User: What is the target, and where does the binder sit on it?

Target: MKTLSKTNSDTLAVIADLIIPREGTLPSPTDINIVEHIDDSISRTPRLIRLFVEGLKDIEGKDFLILKEKEQIDFLEKYESSHNLFFNELIRHTYNGYYTNPMVIKAIGMTGLPPQPTGYDLEQGENFKLLEKVRDRGQIWRNP

Starting binder: MEESRKEIEAFLNAAYHFRRNEERIKALHKKLFLSYFRLILERYDFDFLAPLIDYLLESMSEEYREVIEEVRRRQ

This is the structural model for those sequences.
């Protein structure tokens, strides 16, 4: 880890796996090294580094890791409401890393498709068209 | 650019997963996906997202429509 301490990483791993638990053939975030992915994705943005380090430290200081799973879930639901800035970035980076992972893409039933961006079938053609517009326009997160 | 492209790709794949498997997906996972959906709607232009929004609304629960209307009212 370049940015997160070991304790931060352990806490984040538990949180990520509660957000997206393993189910059937669907891997959990820790099965696909989500913590390493998140650490890399925040590493160049001092504001994000501060949000994650401080947010994870706050959760750790509230004895999150020794709670039972049901209590951890209840904790996170309440934490989202009270710490929205950090939790929004946590959700965003977790989902961005998880749903772009090749193992996850395979597990959700997109196997047998050609490599992206050209690989979607007709049912998914609208999703591919949207992604293609993103690539062609270059600026999709701001109103022109 | 690359981060935005990755985010849109993640959202497309997540939407595909939820559309086909919503009844099997755990409640916390679905709740937080709705939060993620709200973040995407707030970050990107509605006109750009319209085909994906239509895709989600065609097959999915009223909760997605409610999030869309909430975000539109704030803009």
């Amino acid at each position: 880890m370049k940015t997160l301490s070991k304790t931060n990483s352990d806490t984040l791993a538990v949180i990520a796996d509660l957000i997206i638990p393993r189910e059937g053939t669907l891997p959990s975030p820790t099965d696909i090294n989500i913590v390493e992915h998140i650490d890399d994705s925040i590493s160049r943005t001092p504001r994000l580094i501060r949000l994650f380090v401080e947010g994870l430290k706050d959760i750790e200081g509230k004895d999150f890791l020794i709670l039972k799973e049901k209590e951890q879930i209840d904790f996170l639901e309440k934490y989202e409401s009270s710490h929205n800035l950090f939790f929004n970035e946590l959700i965003r980076h977790t989902y961005n890393g998880y749903y772009t992972n090749p193992m996850v893409i395979k597990a959700i039933g997109m196997t047998g498709l050609p490599p992206q961006p050209t690989g979607y079938d007709l049912e998914q053609g609208e999703n591919f068209k949207l992604l293609e517009k993103v690539r062609d326009r270059g600026q999709i997160w701001r109103n022109p | 650019m690359e981060e935005s492209r990755k985010e849109i790709e993640a959202f497309l794949n997540a939407a595909y997963h939820f559309r086909r498997n919503e009844e099997r997906i755990k409640a916390l996972h679905k709740k937080l996906f709705l939060s993620y959906f709200r973040l995407i709607l707030e970050r990107y232009d509605f006109d750009f997202l319209a085909p994906l929004i239509d895709y989600l609304l065609e097959s999915m629960s009223e909760e997605y429509r409610e999030v869309i209307e909430e975000v539109r009212r704030r803009q």

Reply: The target is a gluconate 2-dehydrogenase subunit 3 family protein from Chloroflexota, possibly a single domain of it. Its site is a helical surface bordered by loops. The 75-residue minibinder lays helix 1 along target Asn96, Tyr99 and Thr100, and helix 2 against Ile19, Phe87, Ile91 and Tyr95, while helix 3 reaches Leu130 and Val134. All structures and outcomes here are computed predictions, unverified by measurement.

User: Taking the starting binder as the working design, what do Glu7→Tyr and Asp45→Asn do?

Reply: Predicted affinity falls sharply. In helix 1, Glu7 forms a salt bridge with target Arg92 and a hydrogen bond to Asn96, whereas Tyr only rests against Asn96. Asn45, in a loop, moves closer to target Ile140. Losing the charge pair is the likelier cause, though neither mutation is tested alone.

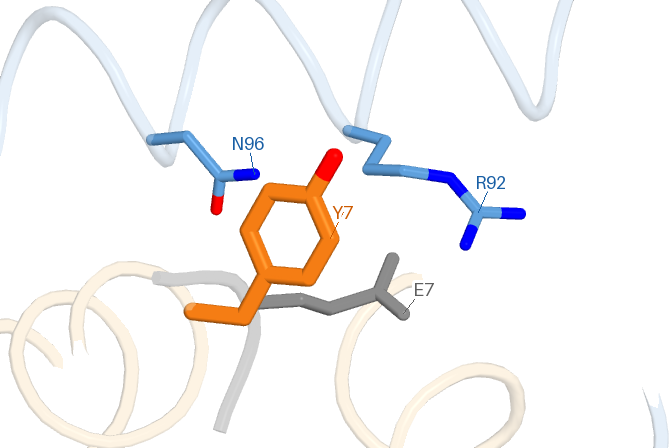
Glu7→Tyr beside target Arg92 and Asn96, with the old side chain gray, the new one orange and target residues blue. Only one of the repeated predictions is pictured each time, with dashes for its possible hydrogen bonds; the description keeps to bonds found in a majority of the models.

User: What about Arg24→Asp with Leu39→Trp?

Reply: This mutant underperforms in silico. Asp24, in helix 1, puts a negative charge near target Glu23. On helix 2, the bulky Trp39 trades target Asn88 for Arg92, and binder Glu7 loses its hydrogen bond to Asn96. Either repulsion or crowding could contribute.

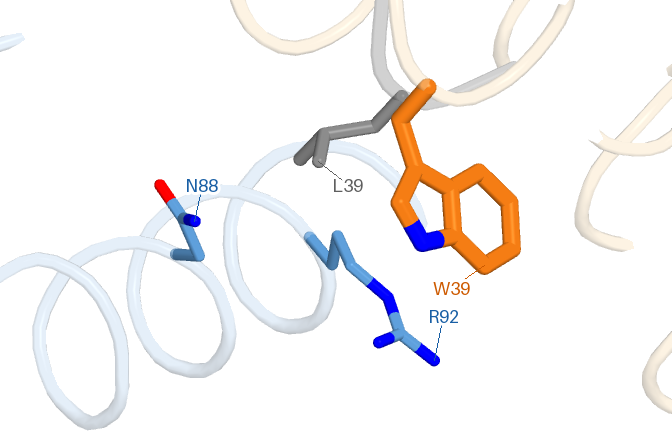
Leu39→Trp with target Asn88 and Arg92.

User: And His17→Ile, in helix 1?

Reply: Predicted binding is reduced. His17 touches target Leu26, Tyr99 and Ile108, and hydrogen-bonds to Tyr99. Ile keeps the two aliphatic neighbors but loses Tyr99, suggesting that a polar ring suits this spot better than a purely hydrophobic group.

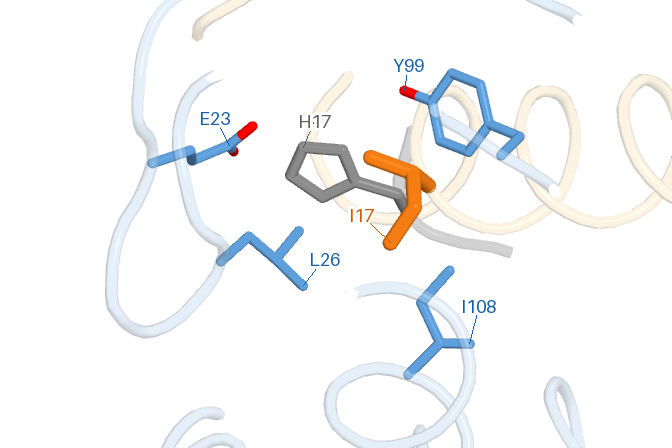
His17→Ile among target Leu26, Tyr99 and Ile108.

User: How do Tyr44→Val and Leu52→Ile fare?

Reply: Predicted affinity falls. The loop residue Tyr44 lies against target Ile140 and Trp141, which the shorter Val no longer holds. In helix 3, Ile52 switches from target Leu130 to Leu131. The lost loop packing may matter, but the two effects cannot be separated.

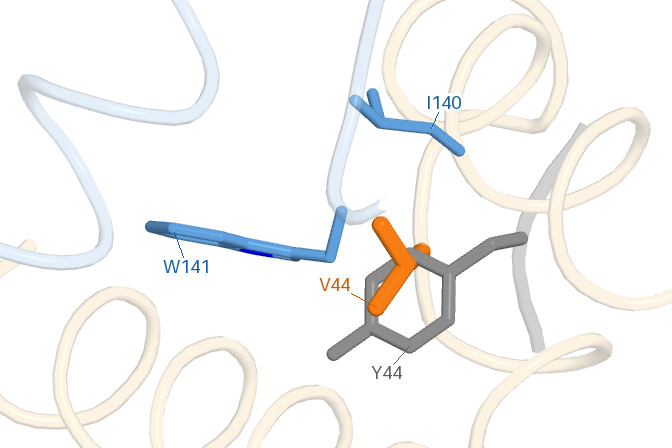
Tyr44→Val near target Ile140 and Trp141.

User: What happens with Ala10→Phe and Tyr44→Trp?

Reply: Predicted binding is greatly reduced. Ala10, in helix 1, fits against target Asn96 and Tyr99. Phe exchanges Tyr99 for Thr100, and binder Lys6, Glu7 and Ile8 each lose a contact, as though the ring props the helix away. Trp44 also gives up target Ile140 and only grazes Trp141.

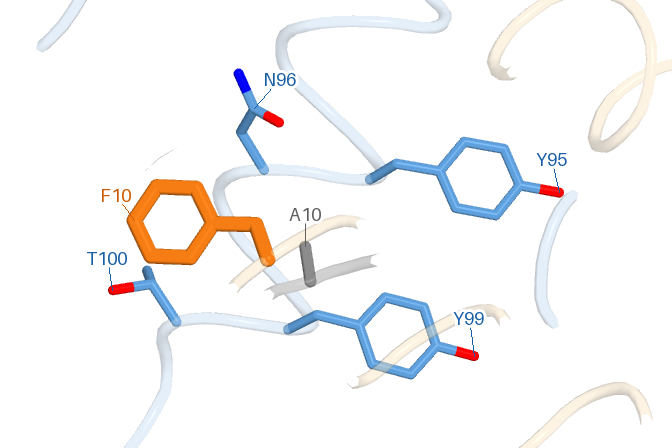
Ala10→Phe with target Asn96, Tyr99 and Thr100.

User: And Ala10→Met by itself?

Reply: It underperforms in silico. Met likewise exchanges target Tyr99 for Thr100, the binder shifts, and its Lys6 and Glu7 lose packing. Even a flexible side chain of this size seems too large here.

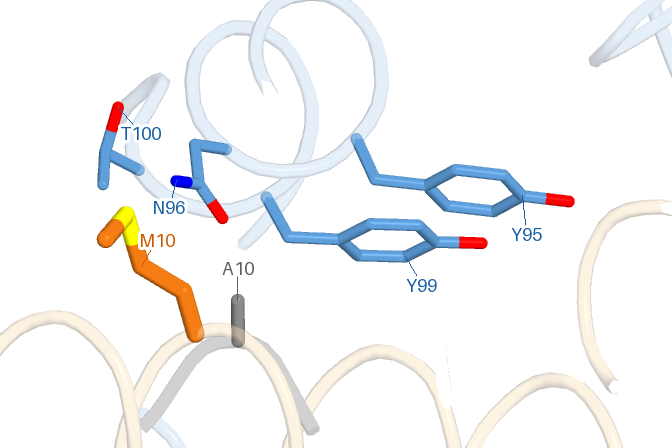
Ala10→Met with target Asn96, Tyr99 and Thr100.

User: What of Leu32→Ile, Tyr36→Lys and Tyr44→Leu together?

Reply: Predicted affinity falls. On helix 2, Tyr36 covers target Ile91, Arg92 and Tyr95 and hydrogen-bonds to Asn96, but Lys retains only Tyr95. Ile32 adds target Ile91 to Ile19 and Phe87, and Leu44 keeps the tyrosine's partners. That makes position 36 the main suspect, without proving it.

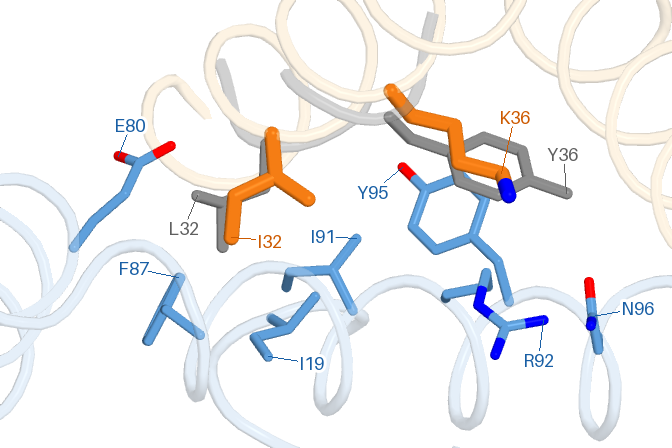
Leu32→Ile and Tyr36→Lys amid target Ile19, Phe87, Ile91, Arg92, Tyr95 and Asn96.

User: How about Leu12→Glu with Lys31→Arg?

Reply: Predicted binding is improved, and this mutant becomes the working design. In helix 1, Leu12 touches target Asn127, Leu130 and Leu131; Glu instead forms a salt bridge with Arg135. In helix 2, Lys31 only brushes target Glu77, while Arg pairs with it. The binder repositions, and the new charge pairs plausibly outweigh the lost packing, though their shares are unknown.

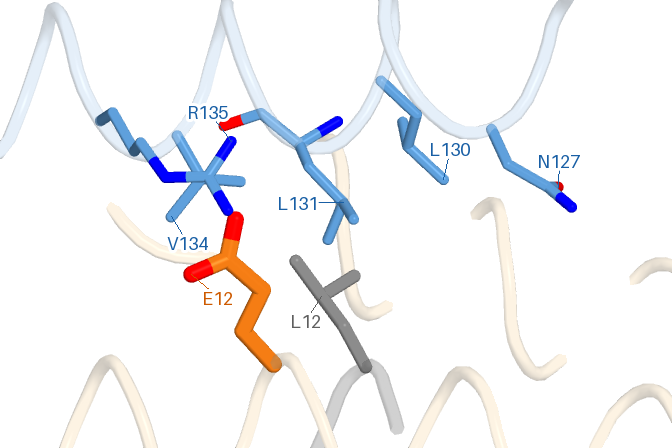
Leu12→Glu with target Asn127, Leu130, Leu131 and Arg135.

User: From there, what do Ile8→Met and Tyr44→Glu do?

Reply: The mutant underperforms badly in silico. In this working design, neither position holds the target steadily, before or after mutation. The binder moves, but the contacts do not explain so large a drop.

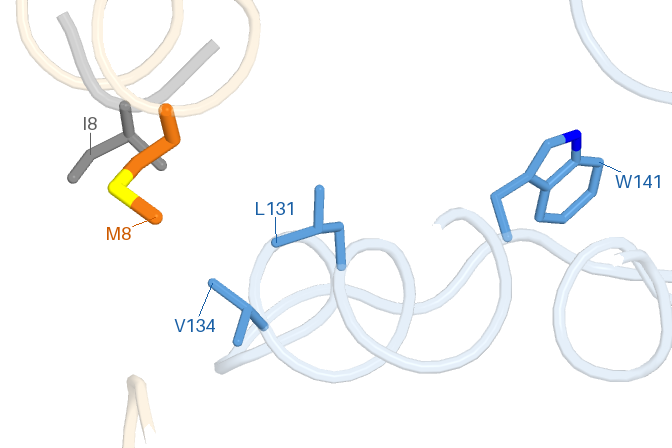
Ile8→Met near target Leu131, Val134 and Trp141.

User: And Tyr55→Phe, in helix 3?

Reply: Predicted binding is essentially unchanged, so Tyr stays. Both rings lie against target Leu130, which suggests the hydroxyl adds little.

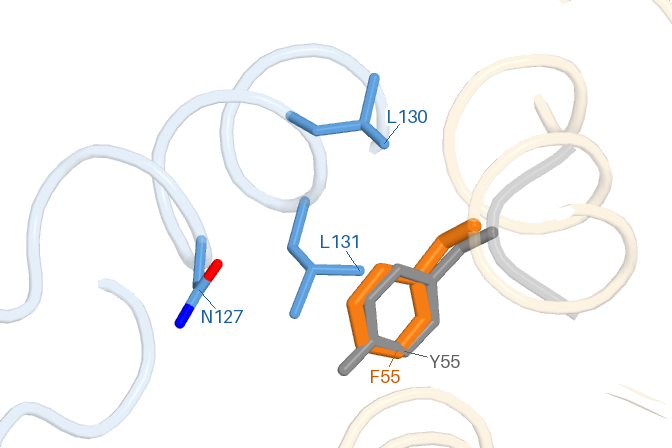
Tyr55→Phe beside target Leu130.

User: What does Arg24→Gln do?

Reply: Predicted affinity holds about level, and Arg is kept. Arg24 only skims target Glu23, Thr111 and Gly112, and Gln skims Glu23 alone. The positive charge appears dispensable at this edge.

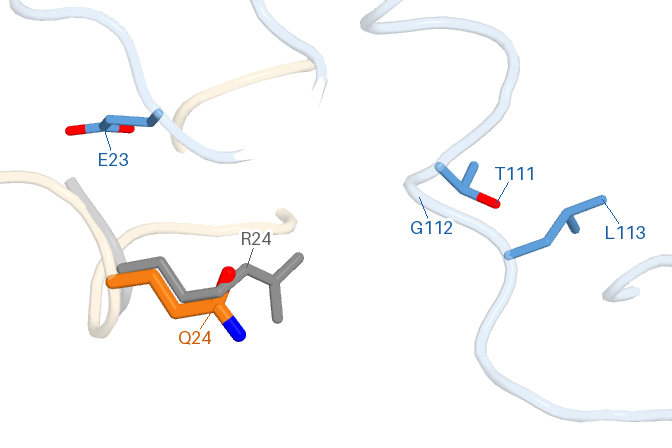
Arg24→Gln near target Glu23, Thr111 and Gly112.

User: What about Arg43→Trp, on helix 2?

Reply: Predicted binding is reduced. Trp removes a positive charge near target Arg92 and settles against that residue, which looks favorable locally. However, the binder shifts, and its Tyr16, Tyr36 and Tyr55 lose target Asn127, Ile91 and Leu130, respectively. Those losses may outweigh the contacts gained along helix 2.

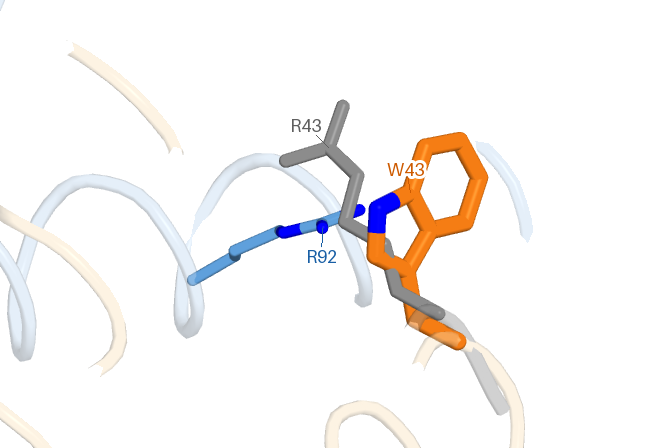
Arg43→Trp beside target Arg92.

User: And Arg24→Asp with Asp47→Glu?

Reply: The mutant performs about the same in silico and is not carried forward. Asp24 has no stable partner. In helix 3, the longer Glu47 reaches a salt bridge with target Arg137 that Asp does not make, but packing lost elsewhere may offset it. Since Asp24 is tolerated here, Trp39 looks the likelier problem in the earlier pair, although the background differs.

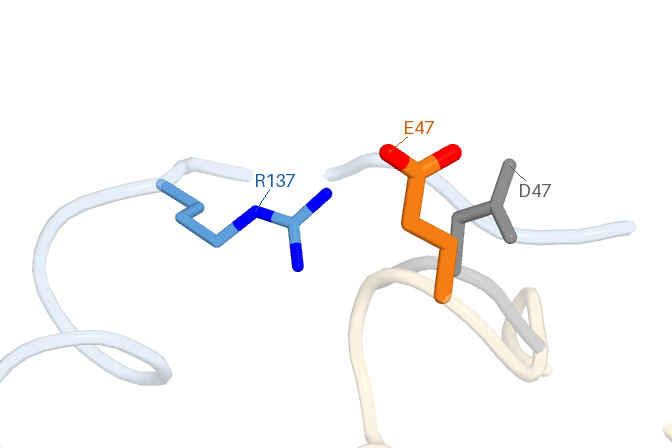
Asp47→Glu with target Arg137.

User: How does Ala10→Gly fare?

Reply: Predicted affinity falls. Without the methyl group that fits against target Asn96 and Tyr99, the residue only grazes Tyr99 and Thr100, and the binder shifts. Glycine also tends to destabilize helices. Taken with Met and Phe, this suggests Ala is about the size the space allows.

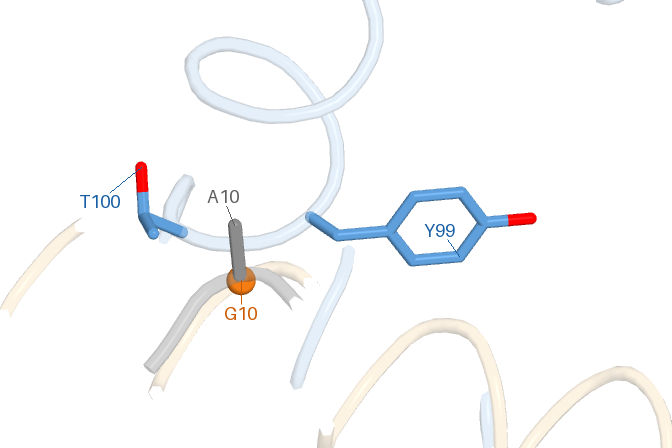
Ala10→Gly near target Tyr99 and Thr100, with the old binder laid onto the new pose.

User: What comes of Leu32→Gln and Leu52→Ser?

Reply: Together they underperform in silico. Gln32 keeps target Ile19, gains Ile91 and hydrogen-bonds to Glu80, but leaves Phe87. Ser52 loses the leucine's contact with target Val134. Making two hydrophobic positions polar probably costs more than the hydrogen bond returns.

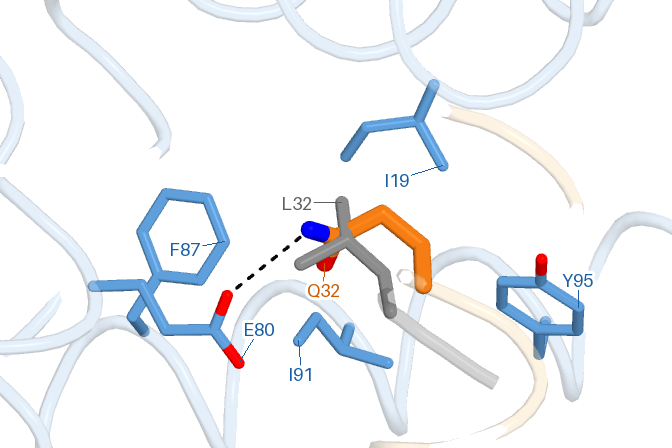
Leu32→Gln among target Ile19, Glu80, Phe87 and Ile91.

User: And Leu28→Arg, in helix 2?

Reply: Predicted affinity rises, making this the working design. Leu28 rests on target Ile73 and Glu77. Arg keeps Ile73 and hydrogen-bonds to the backbone of target Leu18 as the binder adjusts its position. Its long chain seems to preserve packing while its tip adds a polar anchor.

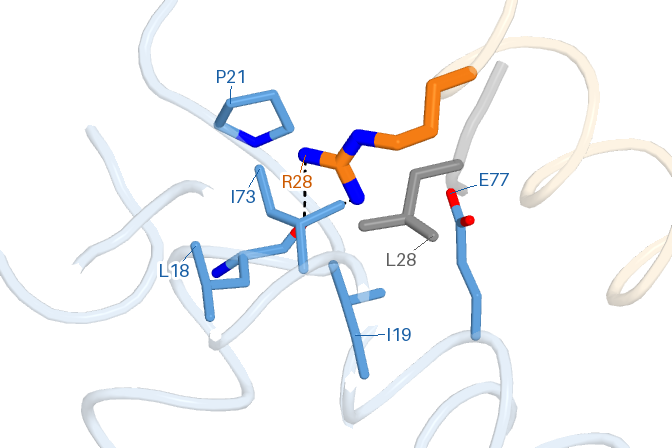
Leu28→Arg with target Leu18, Ile73 and Glu77.

User: What do Arg5→Lys and Ser35→Pro do to that design?

Reply: Predicted binding is sharply reduced. Neither Arg nor Lys at position 5, in helix 1, has a lasting contact, and Ser35 and Pro35 both only brush target Glu80. The contacts say little, but proline lacks a backbone NH and may distort helix 2.

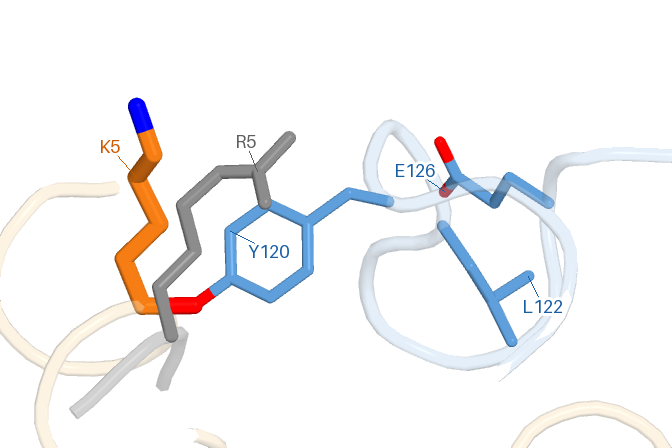
Arg5→Lys near target Tyr120, Leu122 and Glu126.

User: What about Asn13→Gly, Asp54→Glu and Leu57→Phe?

Reply: This mutant underperforms in silico. In helix 1, Asn13 lies against target Tyr99 and hydrogen-bonds to its backbone; Gly loses that bond and only skims the surface. Positions 54 and 57, in helix 3, have no consistent target contact either way, so Gly13 is the probable, though unisolated, cause.

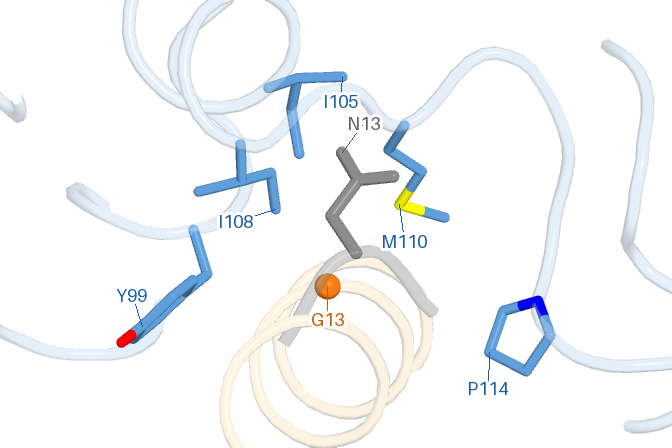
Asn13→Gly near target Tyr99, Ile105, Ile108 and Met110.

User: And Glu9→Leu, His29→Val and Leu32→Tyr?

Reply: The mutant outperforms the working design in silico, and all three mutations are kept. In helix 1, Leu9 retains target Thr100 and adds Gly125. In helix 2, Val29 keeps target Pro21 but releases Ile20, while Tyr32 spans Ile19, Phe87 and Ile91, where Leu now touches only Ile19. The binder shifts, its Arg31 regains the salt bridge with target Glu77, and its Ser35 hydrogen-bonds to Glu80. Fuller hydrophobic packing may explain the gain, but no single mutation can be credited.

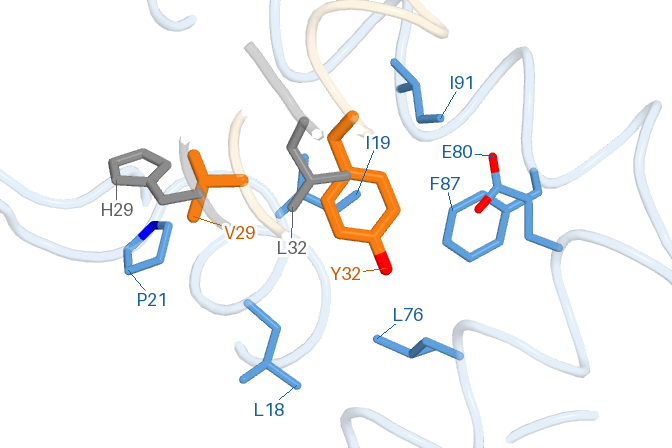
Leu32→Tyr and His29→Val with target Ile19, Pro21, Phe87 and Ile91.

User: Which design is best overall?

Reply: That last mutant, which carries Glu9→Leu, Leu12→Glu, Leu28→Arg, His29→Val, Lys31→Arg and Leu32→Tyr. Its predicted binding is greatly improved over the start, and its interface is modelled with confidence.

Final binder: MEESRKEILAFENAAYHFRRNEERIKARVKRYFLSYFRLILERYDFDFLAPLIDYLLESMSEEYREVIEEVRRRQ

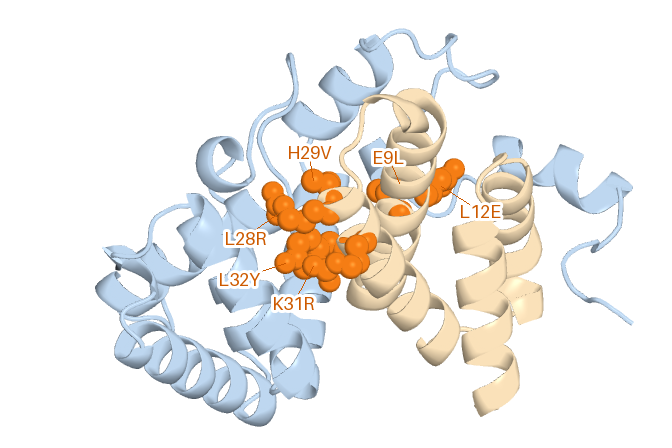
The whole final complex, with the target pale blue, the binder pale orange and side chains that differ from the start as orange spheres.

User: So what does this target want from a binder?

Reply: The predictions favor a close polar fit between helix 1 and the target's Arg92 to Thr100 stretch. That means an acid at binder position 7 for Arg92 and Asn96, Ala at 10, and hydrogen-bonding Asn13 and His17 for Tyr99.

On helix 2, they favor aromatics at 32 and 36 over target Ile19, Phe87, Ile91 and Tyr95, with Arg28 reaching the Leu18 backbone and Arg31 pairing with Glu77. Leu9, Glu12 and Val29 belong to favored combinations, although Glu12 ends up against target Tyr120 and Asn127 rather than Arg135. Binder position 24 is tolerant, and 55 accepts Tyr or Phe.

The predictions disfavor larger residues or Gly at 10, Ile at 17 and Trp at 43. Less certainly, because these come with other mutations, they argue against Trp39, Gly13, proline within helix 2, and giving up Glu7, Tyr36 or Tyr44. A new contact is worth judging by what the rest of the interface loses to make room for it.